The target is a Roadblock/LAMTOR2 domain-containing protein from Gammaproteobacteria.

Target sequence: MSNSLHENIEVIESGYEFLLAYAAQGRESDDGSDTRATLSRMSDATVAIVTSLGDEDGEFPAVVVDDSRKAGAAIRLVLGQDKISSELVDNLNASIHLRALLTDLFLLSETGNSNQRD

Starting nanobody, numbered sequentially: QVQLVESGGALVQPGGSLRLSCAASGFTSSISRERWYRQAPGKEREWVATIYSRGGSTAYEDSVKGRFTISRDDARNTVYLQMNSLKPEDTAVYYCAKGGMNPRGEIFVDSWGQGTQVTVSS

This is the structural model for those sequences.
Amino acid sequence: MSNSLHENIEVIESGYEFLLAYAAQGRESDDGSDTRATLSRMSDATVAIVTSLGDEDGEFPAVVVDDSRKAGAAIRLVLGQDKISSELVDNLNASIHLRALLTDLFLLSETGNSNQRD
Amino acid sequence: QVQLVESGGALVQPGGSLRLSCAASGFTSSISRERWYRQAPGKEREWVATIYSRGGSTAYEDSVKGRFTISRDDARNTVYLQMNSLKPEDTAVYYCAKGGMNPRGEIFVDSWGQGTQVTVSS
């Protein structure tokens, strides 16, 4: 497994941490915020995860690919809005699709001896 | 257990700069996330910045993005927060923390430092 999978996992984790903080800000619009850039990097990371794992054997890589596609679709739905409020991001953060991906990536990191990767 | 000690807090004028340090002692894991939080009087502790793993990924709360920089010196087991263009609203006790993300996607903190006071006042 390449360093690019590890880097994409970090993009998803760091992006989610940003989104949690943004959701708490009570904003009506993402003007002056990194929200779009963060969501865009997360979307790209979901595509990269699908590419990285798409040819792997086994049940769990297929689960991660499926959840990456679903989470990516939800992120892109939000990116399609003219304004991205804190409330909209709060709803994305609560999405089963994004949370399923986060759980998958946690399991990959723990079972793959992720503290050895760099 | 990891012990965390912050330093570098001071009184500065608006527009000024400070560099905070967080020295860790005891056993540390290379997979841990290092974070800065802050707490203004009468407010809840809020996240400021995170540095991730050896890959060096960082994340910042919107109000500090472009002004604050988190970094790590692995040889000294120390995390820094460079704070530029300081504003009165940056006044707070700053805490460093180590922790991670649980399987439900929730942020948790294993260890807190004692805090260092930053005051931005004209």

All structures and changes in binding described here are computed predictions, with no measurement to confirm them.

## Variant 1: S30G and G105A

What happens when the binder receives S30G in CDR1 and G105A in CDR3?

Prediction: Computed binding goes down sharply, and the starting design remains the incumbent, or best so far. Binder S30 has no stable contact, while G105 grazes target Y16 and L102. The variant cannot be placed reliably on the target, so its contacts offer no explanation.

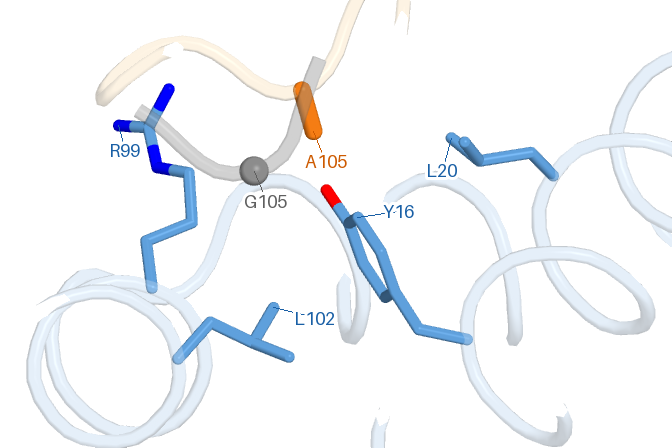
G105A near target Y16, L20, R99 and L102, with the old side chain gray, the new one orange and target residues blue. Only one of the repeated predictions is pictured each time, with dashes for its possible hydrogen bonds; only those that persist from model to model count as bonds in the text.

## Variant 2: P103M and I107R

How does CDR3 respond to P103M with I107R?

Prediction: The pair is predicted to impair binding greatly and is dropped. Binder P103 rests against target F106 and hydrogen-bonds through its backbone to T103, while binder I107 lies against target E17 and L20. No dependable pose emerges afterward, and either replacement could be responsible.

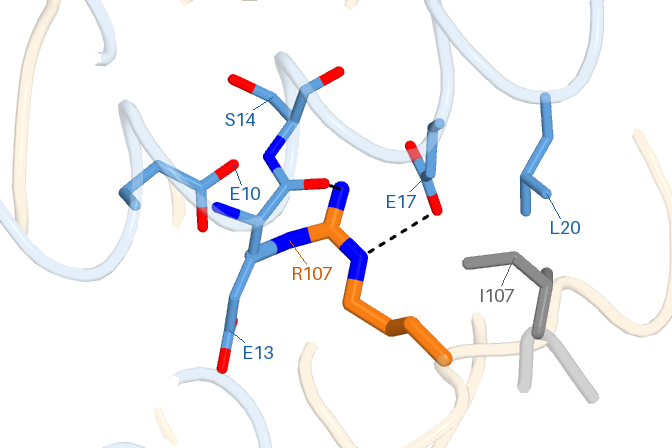
I107R with target E10, E13, S14, E17 and L20.

## Variant 3: R104G

What does R104G in CDR3 do?

Prediction: Computed binding goes up markedly, making this the incumbent. Binder R104 only brushes target R99, whereas the G104 backbone hydrogen-bonds to target R99 and T103. Binder P103 gives up its own bond to T103. Glycine probably lets the loop settle closer while removing a positive charge near another arginine.

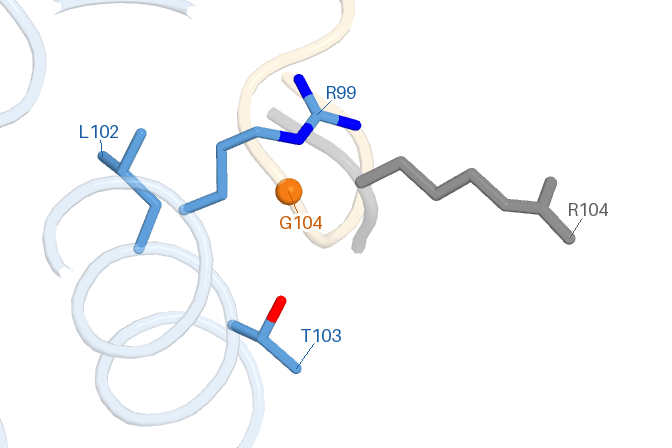
R104G beside target R99, L102 and T103.

## Variant 4: R33H and R54Q

What follows from R33H in CDR1 and R54Q in CDR2?

Prediction: The predicted effect is negative, so both arginines stay. Binder position 33 trades its salt bridge with target E13 for a hydrogen bond. Position 54 keeps its backbone bond to target E10 but stops touching and hydrogen-bonding to H6. Either loss may matter.

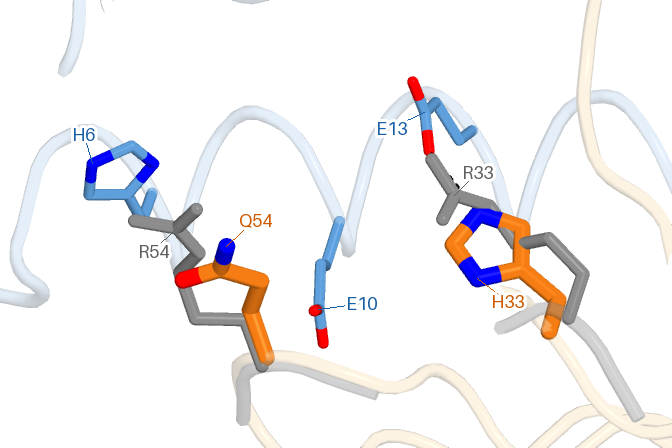
R54Q and R33H with target H6, E10 and E13.

## Variant 5: S57V and M101L

How does the binder fare with S57V in CDR2 and M101L in CDR3?

Prediction: Computed binding goes down, and the incumbent stands. Binder V57 touches target E10 and V11 but lacks serine's hydrogen bond to E10. Binder L101 meets target E13 and Y16, as methionine does. These contacts do not reveal which replacement is costly.

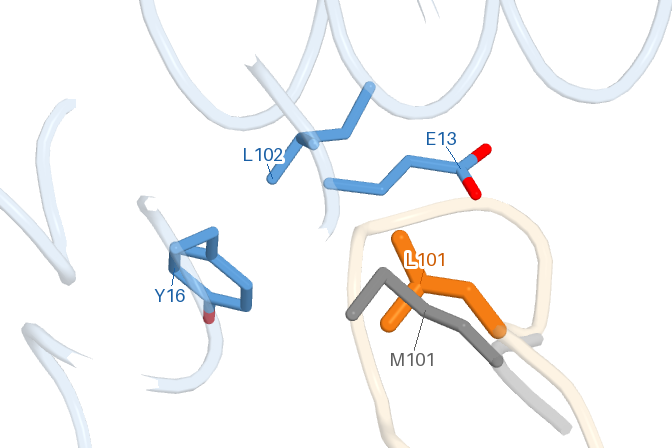
M101L near target E13, Y16 and L102.

## Variant 6: R35Y and S57H

What if R35Y in CDR1 accompanies S57H?

Prediction: The predicted effect is strongly negative, and neither is kept. Binder Y35 offers target E17 a hydrogen bond in place of a salt bridge. Binder W47 and Y52 lose their bonds to E17, although R33 gains a salt bridge there. Binder H57 touches target V11 and hydrogen-bonds to S14 instead of E10, which also loses its bond from the binder's R54 backbone. Disruption around E17 is a plausible cause, though it is not isolated.

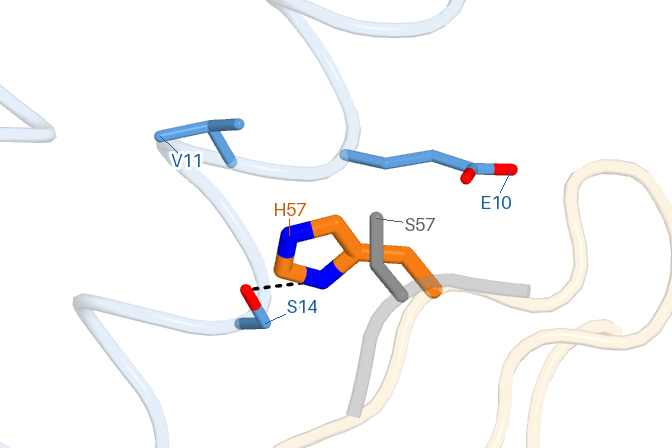
S57H with target E10, V11 and S14.

## Variant 7: R33K and I107Y

Which way do R33K and I107Y move the design?

Prediction: They are predicted to impair binding severely and are set aside. In the incumbent, R33 pairs with target E13, and I107 touches target E17. Lysine preserves the charge and tyrosine adds bulk, but without a trustworthy pose the cause stays open.

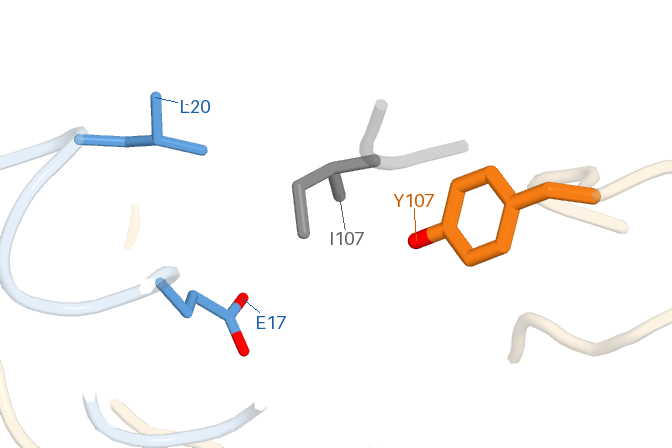
I107Y, laid onto the earlier design's pose, beside target E17 and L20.

## Variant 8: R54Q and G104W

What comes of combining R54Q with G104W?

Prediction: Computed binding goes down steeply, leaving the incumbent in place. Binder R54 engages target H6 and E10, and the G104 backbone bonds to target R99 and T103. The variant's placement is uncertain. Tryptophan may crowd a turn that suits glycine, but R54Q could contribute too.

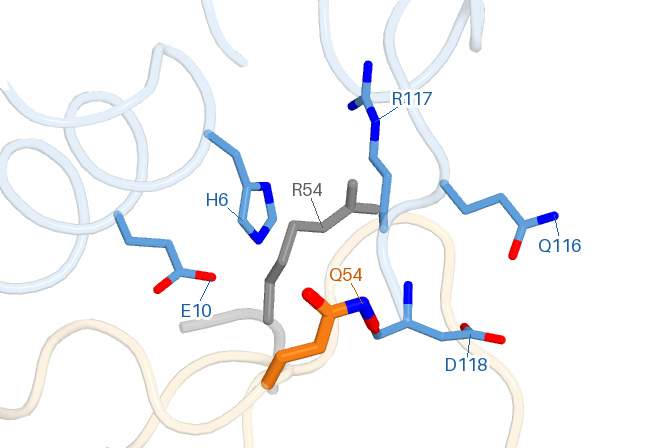
R54Q with target H6, E10, Q116, R117 and D118.

## Variant 9: E34D and S57V

How does S57V behave alongside E34D in CDR1?

Prediction: This pair is predicted to improve binding, and both join the incumbent. Binder position 34 has no lasting target contact before or after. V57 stays against target E10 without serine's hydrogen bond, so the contacts do not explain the gain. Given variant 5, S57V cannot be judged apart from its partner.

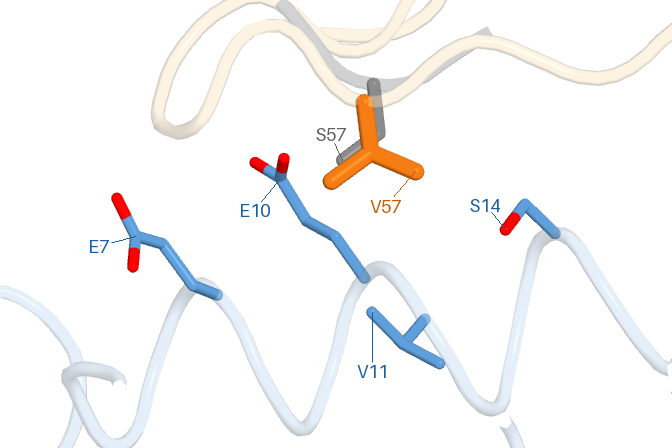
S57V near target E7, E10, V11 and S14.

## Variant 10: G55L

What is the effect of G55L in CDR2?

Prediction: Computed binding goes down a long way, so glycine stays. The binder's backbone hydrogen bond to target E10 disappears, and leucine presses against target H6, E7 and E10. A hydrophobic group probably suits this polar, acidic patch poorly.

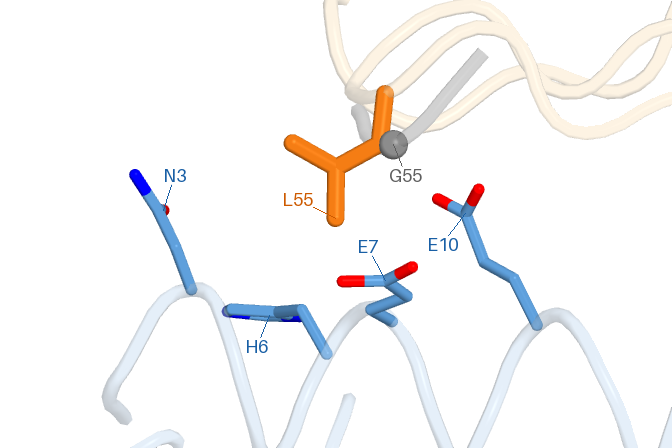
G55L with target N3, H6, E7 and E10.

## Variant 11: P103W

Does P103W in CDR3 make a difference?

Prediction: It is predicted to impair binding and is discarded. Proline contacts target F106, while tryptophan also reaches target T103 and L107. Proline's rigid ring may shape the loop in a way that extra contact cannot replace.

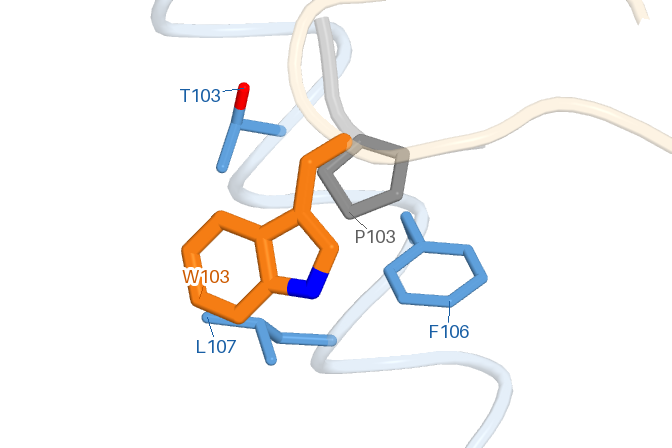
P103W beside target T103, F106 and L107.

## Variant 12: G55R

What does G55R bring to CDR2?

Prediction: Computed binding is essentially unchanged, and the incumbent is retained. Arginine loses glycine's backbone bond to target E10 and only skims E7. Size or that lost bond alone therefore seems unlikely to explain the leucine result. A flexible, positive side chain may be easier to accommodate near these acids.

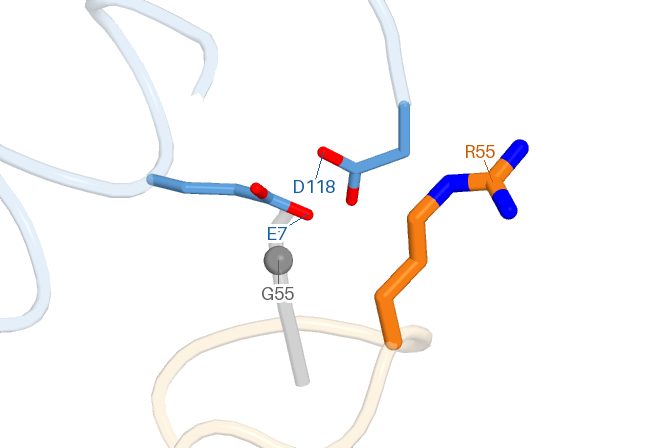
G55R, with the old binder laid onto the new pose, near target E7 and D118.

## Variant 13: Y52W and I107P

Where do Y52W in CDR2 and I107P in CDR3 lead?

Prediction: The predicted effect is negative, and neither carries forward. Binder W52 still lies against target E10, E13 and S14 but lacks tyrosine's hydrogen bonds to E17 and the S14 backbone. Binder P107 retains contact with target E17 and L20, while binder M101 loses target Y16. Lost bonds or an altered loop could be responsible.

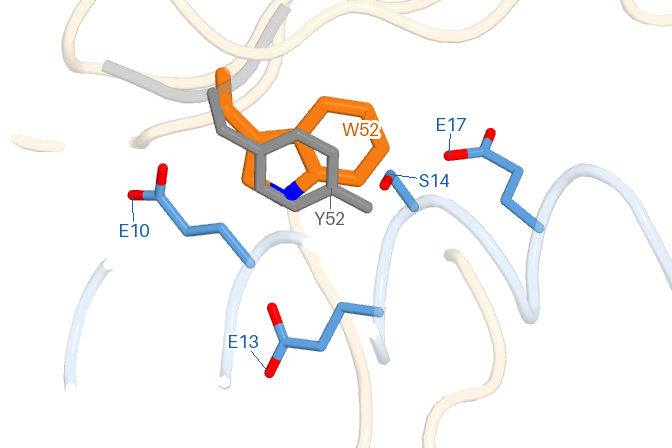
Y52W with target E10, E13, S14 and E17.

## Variant 14: P103A and I107L

What happens with P103A and I107L together?

Prediction: Computed binding goes down, so the incumbent holds. Binder A103 still touches target F106, and binder L107 still meets target E17 and L20. The backbone bond to target T103 shifts from binder G104 to A103, and binder M101 gains target L102. This suggests a less favorable loop arrangement, though neither replacement is tested alone.

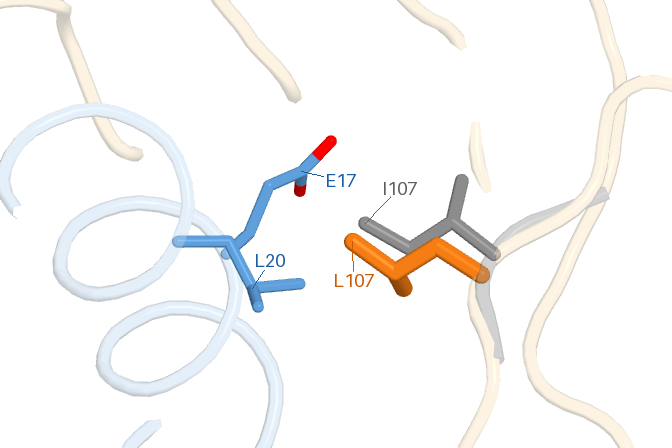
I107L beside target E17 and L20.

## Variant 15: G55S and N102G

How do G55S in CDR2 and N102G in CDR3 play out?

Prediction: The predicted effect is positive, and both enter the incumbent. Binder S55 touches target E7 and hydrogen-bonds to E10, replacing glycine's backbone bond. Binder position 102 makes only glancing contact either way. Binder R54 gains a hydrogen bond to target H6, and binder Y52 switches its bond from target E17 to E13, while Y52 and T50 lose some packing. Serine's polarity and glycine's flexibility could each help.

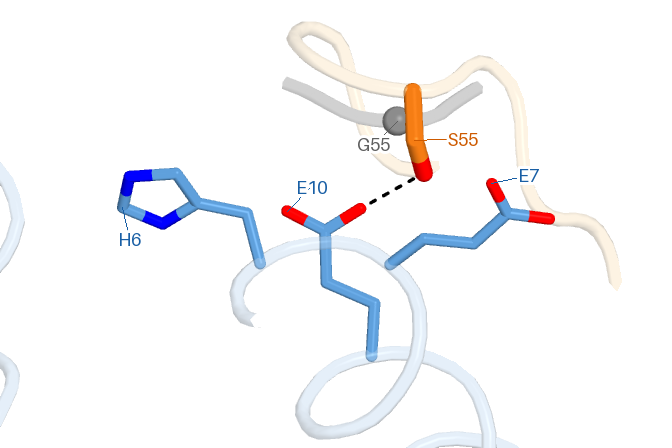
G55S with target H6, E7 and E10.

## Variant 16: V57L

What does one more carbon do in V57L?

Prediction: The replacement is predicted to impair binding, so valine stays. Valine touches target E10 and V11, but leucine keeps only V11. Binder S55 loses target E7, binder A59 loses target S14, and binder Y52 moves its hydrogen bond from target E13 to the S14 backbone. The longer side chain seems to nudge CDR2 out of position.

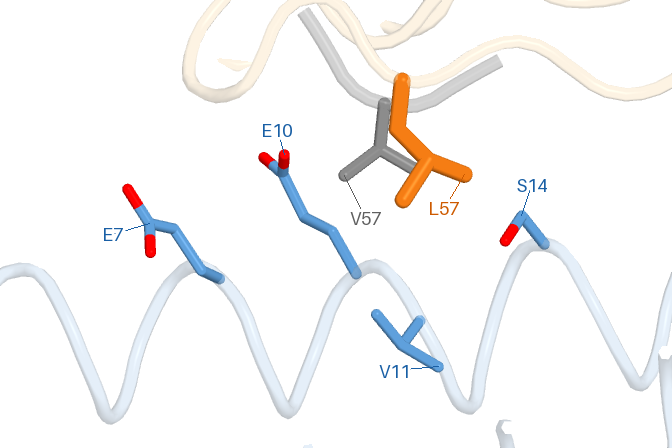
V57L near target E7, E10, V11 and S14.

## What the predictions favor

The best design overall is variant 15, which carries E34D, G55S, V57 from S57V, N102G and R104G. Its predicted binding is far better than the start's, and its interface is modelled with confidence.

Final sequence: QVQLVESGGALVQPGGSLRLSCAASGFTSSISRDRWYRQAPGKEREWVATIYSRSGVTAYEDSVKGRFTISRDDARNTVYLQMNSLKPEDTAVYYCAKGGMGPGGEIFVDSWGQGTQVTVSS

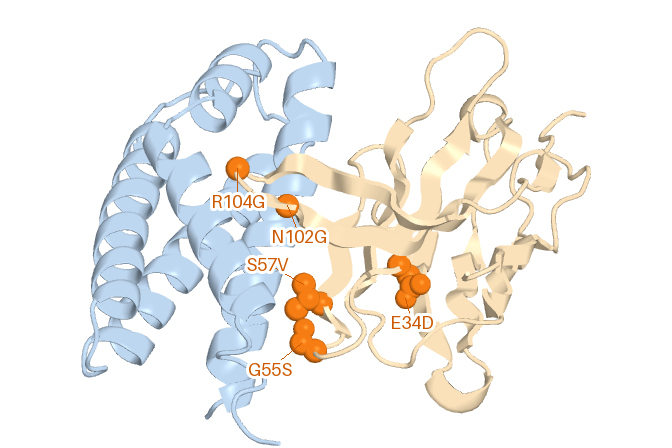
The final complex, with the target pale blue, the binder pale orange and side chains that differ from the start as orange spheres.

The predictions favor positive charges and hydrogen-bond donors facing the target's acidic helix. Binder R33 and Y52 engage target E13, while binder R35, W47 and T50 surround target E17. Binder R54 meets target H6, with small, polar S55 and compact V57 beside target E10. Framework residues E61, D62 and K65, never varied here, add polar contacts across target Q25, R27, S33 and D34.

In CDR3, the clearest preference is glycine at 104, whose backbone reaches target R99 and T103. Around it, the models favor nonpolar side chains: binder M101 on target Y16, P103 on target F106 and I107 on target L20.

The predictions disfavor leucine at binder position 55 or 57 and tryptophan at 103. Paired replacements also argue, less directly, against giving up the arginines at 33, 35 and 54 or adding bulk at 104, 105 and 107.